Recognition of a DUF4325 domain by a nanobody

The target is a DUF4325 domain-containing protein from Nitrosocosmicus, and the chain used here may be a single domain of it. The binding site spans several strands, their adjoining loops and a little helix, and mixes hydrophobic side chains with acidic ones. The binder is a nanobody of 124 residues. Every structure and binding effect described here is a computational prediction, with no experimental measurement behind it.

Target sequence: MIGMSVVYVEYMKDVFSSTLTMGPDTREELDKTLINVPYTEIILDFSGIKSMSFEFAKEYCSIKNKSNKTVNEVNLPLELMPIMDKASECNSL

Starting nanobody sequence: QVQLQESGGGLVQAGDSLRLSCAASGRTFDIRAMGWFRQAPGKEREFVAGIIFSIDLTHYADFVKGRFTISRDNVKNTVYLQMNSLKPEDTAVYYCAAAIKPKVILLEEEYDYWGQGTQVTVSS

Backbone model:
């Protein structure tokens, strides 16, 4: 089925919680979500996320940049866009 | 706690069009996607089309692209399947399905609720 497009969605609230912060398992869960998934394109749904720490956003962007997957973020709350934008500018871990 | 009711099936001739409807009722606020599957006599049920509500993303099986269109009434939790240029091989029972947390909408096991089906028969 190599030529068949597959729509894959993952839900950030389900993987983590409505509050996105760094914890002991955060990197492992991000690796599973962004790198170790058997699809080449991922839709990440941010519905229901109420807050995101800058530290989480930086780690997320770092792992996303290491991934060879196409990641499309959807439903990111407007109040979280500045944190995500700032984290996406960061090249240092 | 979610009921799905298909309608719009019937007997038509090759080349005709039909529009199927699926109305969801009950506790529908958690439904994130709906899809259409079909099963012809002696065959396994197969994915036809699906839609993810939050982003209006639609996906079609390769065999129906270009002839069928899935759409949604955002207010009523109703989805439609517009079927054009029908062929005898489209003859099947068409099932509506709904999913709470689908990850891969072409997969039957991702769907939590199923309708009873509506028969579509296309004669040559």
């Amino acid at each position: 089925m190599i030529g068949m497009s597959v729509v894959y969605v993952e839900y950030m609230k389900d993987v983590f919680s409505s509050t996105l912060t760094m914890g002991p398992d955060t990197r492992e869960e991000l690796d599973k979500t962004l790198i170790n998934v058997p699809y080449t394109e991922i839709i990440l749904d941010f519905s229901g996320i109420k807050s995101m720490s800058f530290e989480f956003a930086k780690e997320y962007c770092s792992i996303k940049n290491k991934s060879n997957k196409t990641v499309n973020e959807v439903n990111l709350p407007l109040e979280l866009m500045p944190i995500m934008d700032k984290a996406s500018e960061c090249n240092s871990l | 706690q979610v009921q799905l009711q298909e309608s719009g099936g019937g007997l038509v001739q090759a080349g005709d069009s039909l529009r199927l409807s699926c109305a969801a009722s009950g506790r529908t606020f958690d439904i994130r996607a709906m899809g259409w599957f079909r099963q012809a006599p002696g065959k396994e049920r197969e994915f036809v089309a699906g839609i993810i509500f939050s982003i209006d993303l639609t996906h079609y099986a390769d065999f129906v692209k270009g002839r069928f269109t899935i759409s949604r009434d955002n207010v009523k939790n109703t989805v439609y399947l517009q079927m054009n240029s029908l062929k005898p091989e489209d003859t099947a029972v068409y099932y509506c399905a709904a999913a709470i947390k689908p990850k891969v909408i072409l997969l039957e096991e991702e769907y939590d609720y199923w309708g009873q089906g509506t028969q579509v028969t296309v004669s040559s």

Residues are numbered sequentially along each chain, not by an antibody scheme. At the start, the nanobody's CDR2 places I55 against target I43 and V74, L57 against V7, and H59 against S5 and V7. In CDR3, K101 and K103 form salt bridges with target D14 and E10, P102 and K103 make backbone hydrogen bonds to Y11 and V9, and V104 and L106 rest on Y39 and V6. R32 of CDR1 lies against target Y11. Each round mutates the baseline, the best design so far.

Round 1 combines I55Y in CDR2 with L106N in CDR3, and the pair outperforms the starting design in silico. Y55 covers target I43 and V74, as isoleucine did, while N106 trades a hydrophobic contact with V6 for hydrogen bonds to the backbone of S5 and V7. Nearby, the binder's S54 gains a hydrogen bond to target N75, and its I105 settles against V7 with a backbone hydrogen bond. R32 draws away from target Y11. This round alone cannot apportion the credit, and both mutations enter the baseline.

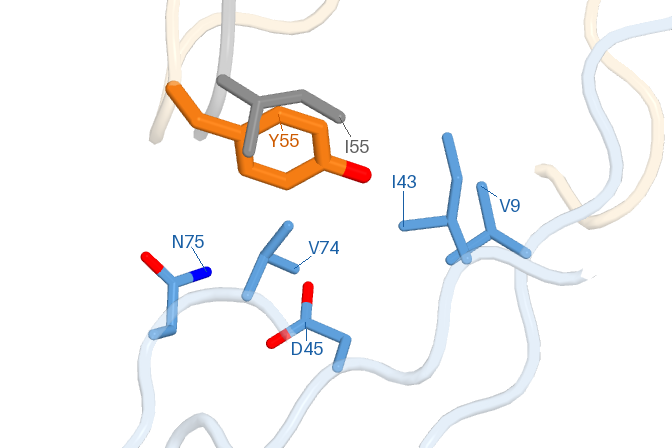
I55Y beside target I43, V74 and N75, with the old side chain in gray, the new one in orange and target residues in blue. Here and below, any dashes link polar atoms that lie close in one sampled model; only those that persist from model to model count as bonds in the text.

Round 2 makes I105L in CDR3, which is predicted to strengthen binding. Both isomers lie against target V7 and share a backbone hydrogen bond with it, so the contacts do not explain the gain. Leucine branches farther from the main chain and may simply fit better. L105 is carried forward.

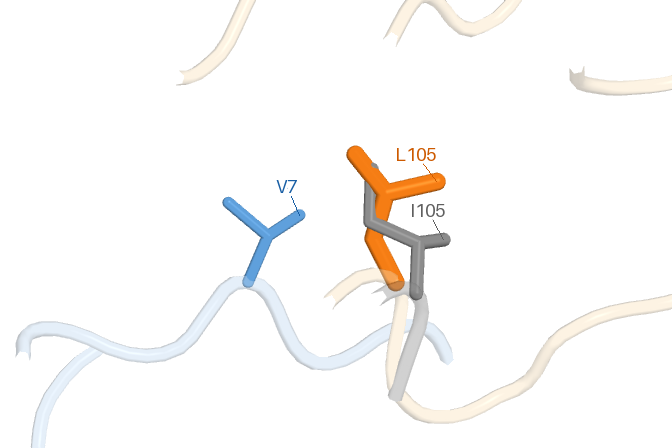
I105L next to target V7.

With N106S in round 3, computed binding goes up. Asparagine bonded to the backbone of target S5 and V7, whereas serine makes no lasting contact. The binder's H59 also loses a hydrogen bond to S5, though it keeps one to that residue's backbone, and K103 leaves target Y11. These losses cannot account for an improvement, but they show that more hydrogen bonds need not mean a better design. S106 joins the baseline.

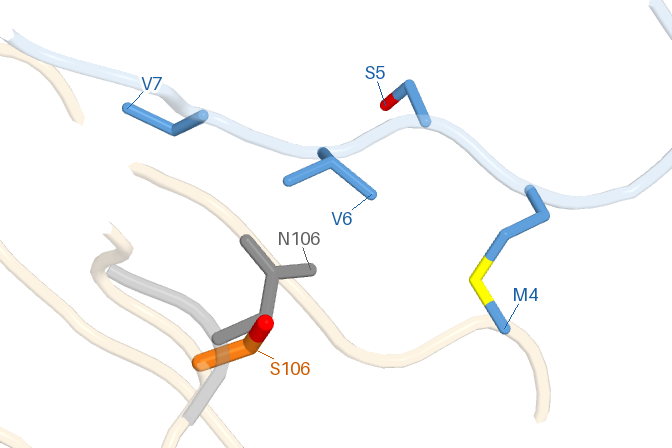
N106S near target M4, S5, V6 and V7.

Round 4 applies the reversion Y55I, and the design underperforms in silico by a wide margin. Tyrosine spans target I43 and V74, but isoleucine now reaches only V74, and the binder's S54 loses its bond to N75. The ring probably both covers the hydrophobic patch and positions its neighbor. The baseline keeps Y55.

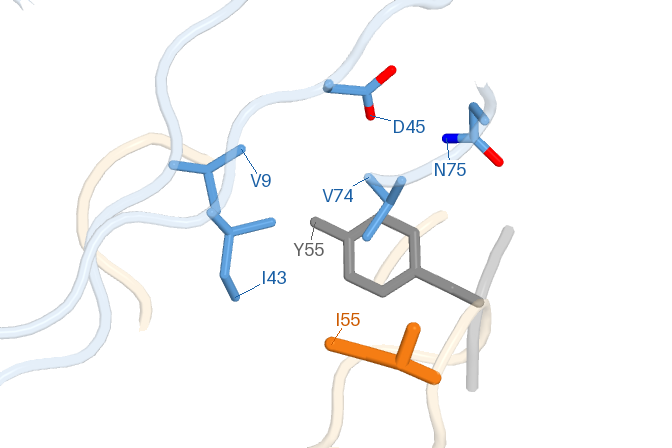
Y55I with target I43, V74 and N75.

In round 5, V104I in CDR3 leaves computed binding essentially unchanged. Valine only grazes target V6, V7, Y8 and Y39, while the longer isoleucine rests against Y39. The added contact brings no evident benefit, and V104 stays.

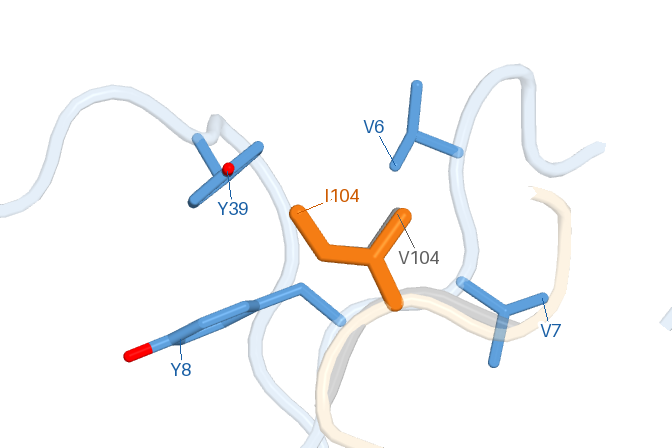
V104I among target V6, V7, Y8 and Y39.

S54V in CDR2, the mutation of round 6, is predicted to weaken binding sharply. The serine hydroxyl bonds to target N75, whose amide the nonpolar valine can only brush. The binder's R32 gains a salt bridge with target D45, and Y55 gains a hydrogen bond to D45 and a contact with V9. These apparently do not replace what the small polar residue provides, so S54 is retained.

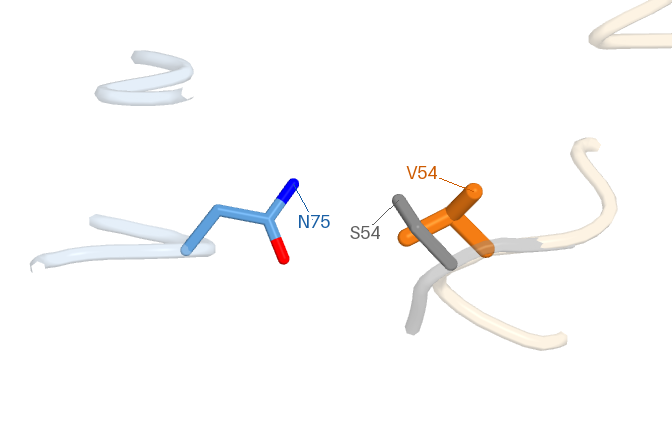
S54V next to target N75.

Round 7 pairs L57E in CDR2 with K101R in CDR3, and computed binding goes down steeply. Position 57 moves from target V7 to I43, and the binder's H59 picks up V6. R101 keeps the salt bridge to target D14 and the contact with Y11, but no longer packs against D14. A carboxylate among hydrophobic side chains is a plausible cost, although neither mutation is tested alone. Both are discarded.

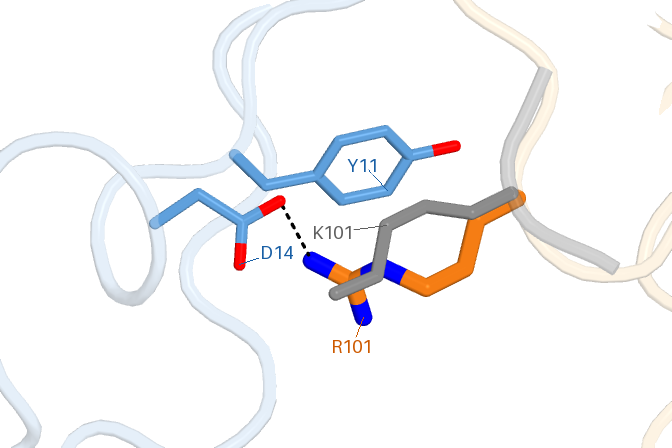
K101R with target Y11 and D14.

Round 8 introduces R32Y in CDR1 together with S54V, and the result greatly underperforms the baseline in silico. Where arginine skimmed target Y11, Y32 lies against V9, Y11 and D45 and hydrogen bonds to D45. The binder's V104 also reaches target Y8. However, V54 exchanges the bond to N75 for a contact with V74, and Y55 slips off I43. Since S54V is costly on its own, it may well drive this loss too. Neither mutation is kept.

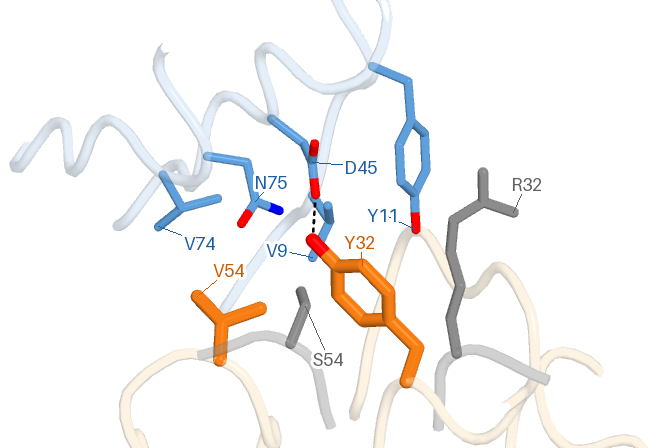
R32Y and S54V with target V9, Y11, D45, V74 and N75.

Y55W, in round 9, is predicted to weaken binding. Tryptophan covers target I43 and V74 just as tyrosine does, but the bond between the binder's S54 and target N75 disappears. A large ring seems to suit the patch, while the bulkier indole may nudge the loop out of place. Tyrosine remains.

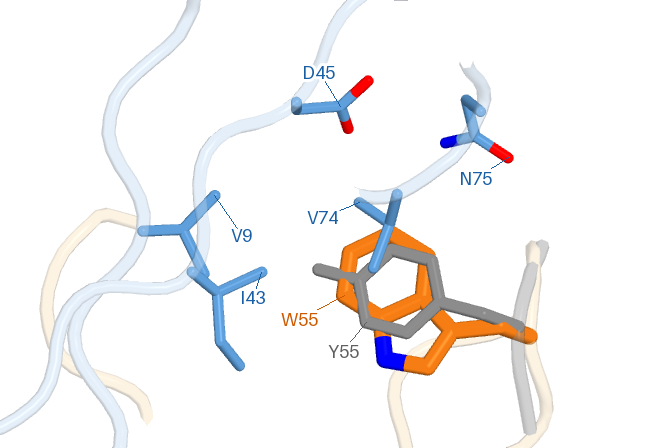
Y55W beside target I43, V74 and N75.

Computed binding goes down markedly in round 10 with Y55H. Histidine holds target V74 but misses I43, which the binder's L57 now touches, while H59 gains V6. Aromatic character alone is apparently insufficient, perhaps because this ring is smaller and more polar than tyrosine's. The baseline stands.

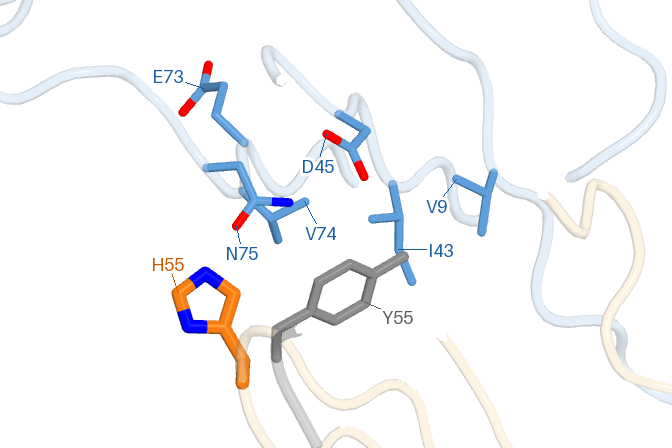
Y55H with target I43, E73, V74 and N75.

Round 11 joins S54V with S106N, a combination predicted to weaken binding substantially. V54 again loses the hydrogen bond to target N75, and Y55 gains contacts with V9 and D45, including a hydrogen bond to the latter. At position 106, where serine had no steady partner, asparagine only brushes target S5 and V6 without recovering its earlier bonds. Each residue has already fared worse than serine in a single comparison, so both may contribute. The two serines stay.

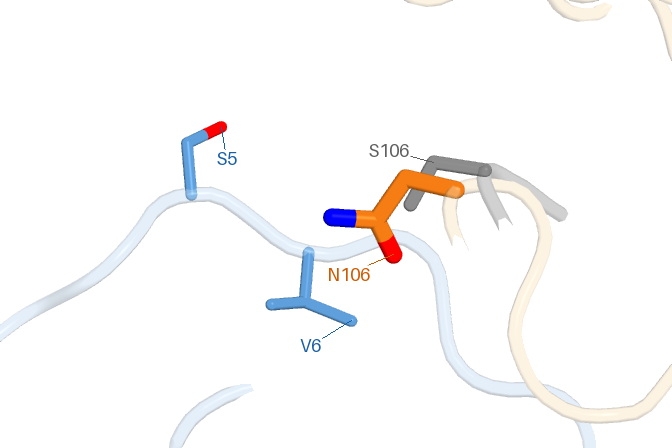
S106N near target S5 and V6.

In round 12, Y55V underperforms heavily in silico. Valine touches target V74 but not I43, and the S54 bond to target N75 is lost, although the binder's H59 gains V6. As with isoleucine, a short branched side chain seems unable to do the work of the ring, and it is not adopted.

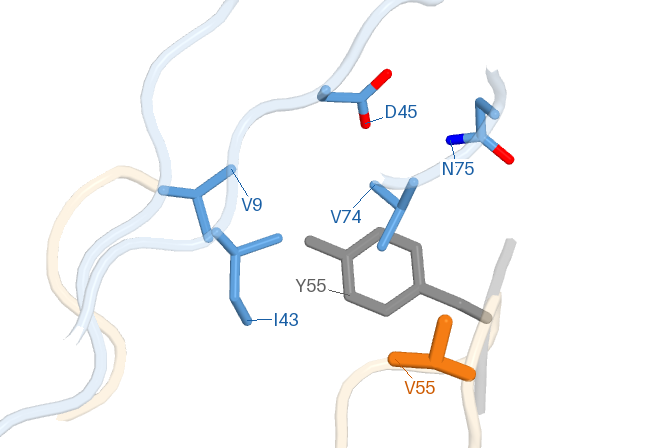
Y55V beside target I43, V74 and N75.

Round 13 makes I52P in CDR2, and computed binding goes down a long way. Isoleucine has only a glancing contact with target V7 and V9, and proline has no steady one. The larger changes lie elsewhere: Y55 gains target V9, but the binder's S54, H59 and L105 lose their hydrogen bonds to N75, S5 and V7, respectively. Proline restricts the backbone and lacks an amide hydrogen, so it probably distorts the support for the binding loops. I52 is preserved.

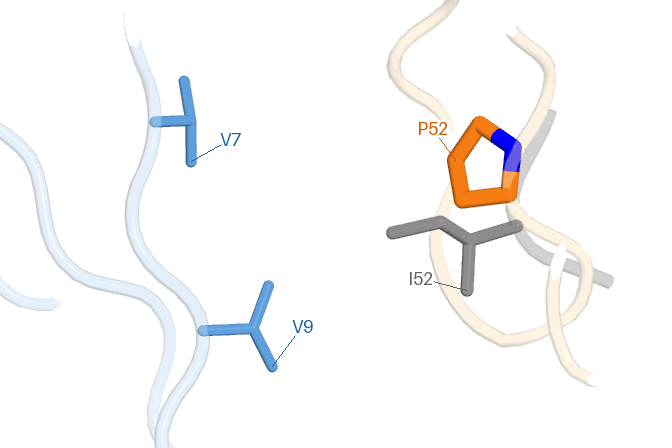
I52P near target V7 and V9.

R32Y and Y55I, combined in round 14, are predicted to weaken binding. Y32 again replaces a marginal contact with packing against target V9, Y11 and D45 and a hydrogen bond to D45. I55 touches N72 and V74 instead of I43 and V74. The binder's I52 and V104 reach target I43 and Y8, but S54 loses N75. The penalty is milder than for Y55I alone, which suggests that Y32 partly compensates. The baseline is unchanged.

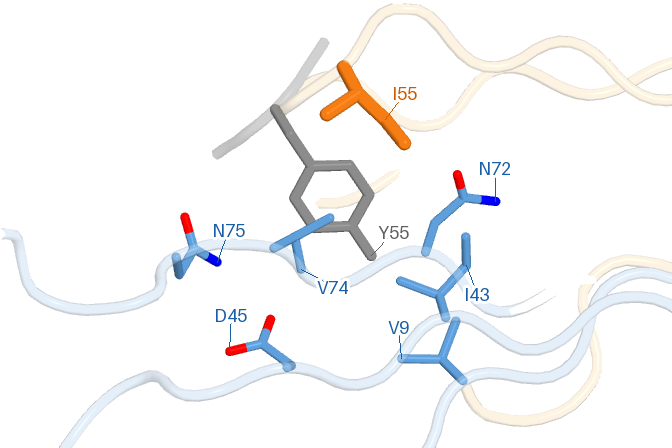
Y55I with target I43, N72, V74 and N75.

Round 15 brings L105F, which underperforms severely in silico. Phenylalanine keeps both the packing and the backbone hydrogen bond with target V7, and the binder's K103 regains Y11. The contacts offer no explanation, though a rigid ring may fit this space less well than leucine. L105 is retained.

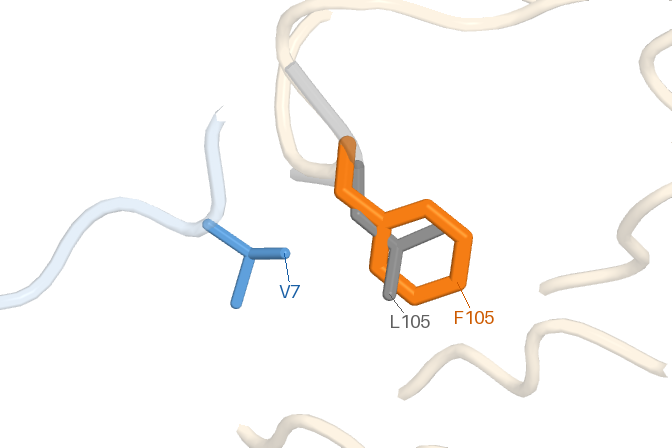
L105F next to target V7.

With Y55S in round 16, computed binding goes down drastically. The model finds no reliable bound arrangement, so new contacts cannot be assigned. Serine has little surface to offer target I43 and V74, and removing the ring plausibly takes away an anchor. The mutation is dropped.

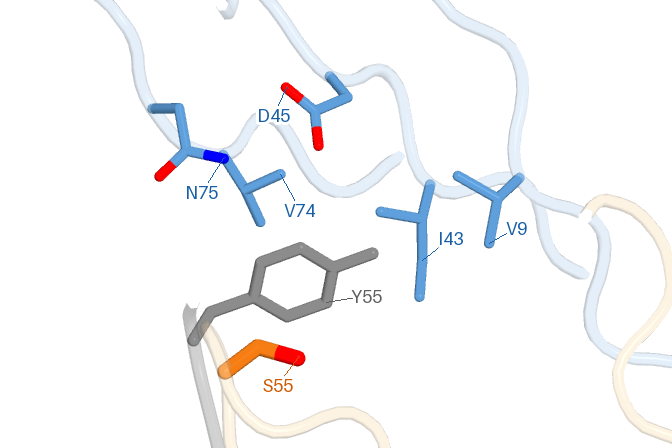
Y55S with target I43, V74 and N75.

The best design is the baseline established in round 3, which differs from the start by I55Y, I105L and L106S. It far outperforms the starting nanobody in silico, and its interface is modelled with confidence.

Final nanobody sequence: QVQLQESGGGLVQAGDSLRLSCAASGRTFDIRAMGWFRQAPGKEREFVAGIIFSYDLTHYADFVKGRFTISRDNVKNTVYLQMNSLKPEDTAVYYCAAAIKPKVLSLEEEYDYWGQGTQVTVSS

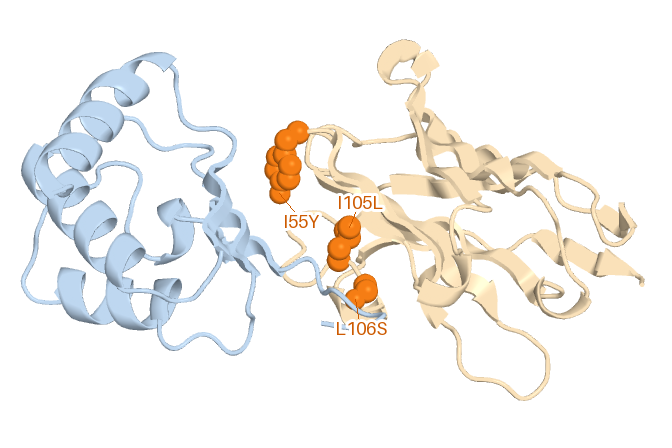
The whole final complex, with the target in pale blue, the binder in pale orange and side chains that differ from the start as orange spheres.

The predictions favor a binder that covers the target's I43 and V74 with a large aromatic side chain at position 55, preferably tyrosine, beside a small hydrogen-bonding residue at 54, serine, facing N75. Along the target's N-terminal stretch, they favor leucine at 105 against V7, with backbone hydrogen bonds from binder positions 102, 103 and 105 to Y11, V9 and V7. Serine is preferred to asparagine at 106, and valine and isoleucine serve about equally at 104.

The favored design also sets K101 and K103 against the target's acidic D14 and E10, L57 against V7, H59 against S5 and V7, and framework D62 against G3 and M4, though none of these is varied in isolation. The predictions disfavor smaller side chains at 55 and, less strongly, tryptophan. They also argue against valine at 54, proline at 52, phenylalanine at 105 and the pairing of L57E with K101R. On this surface, extra contacts do not make up for disturbing the arrangement around I43, V74 and N75.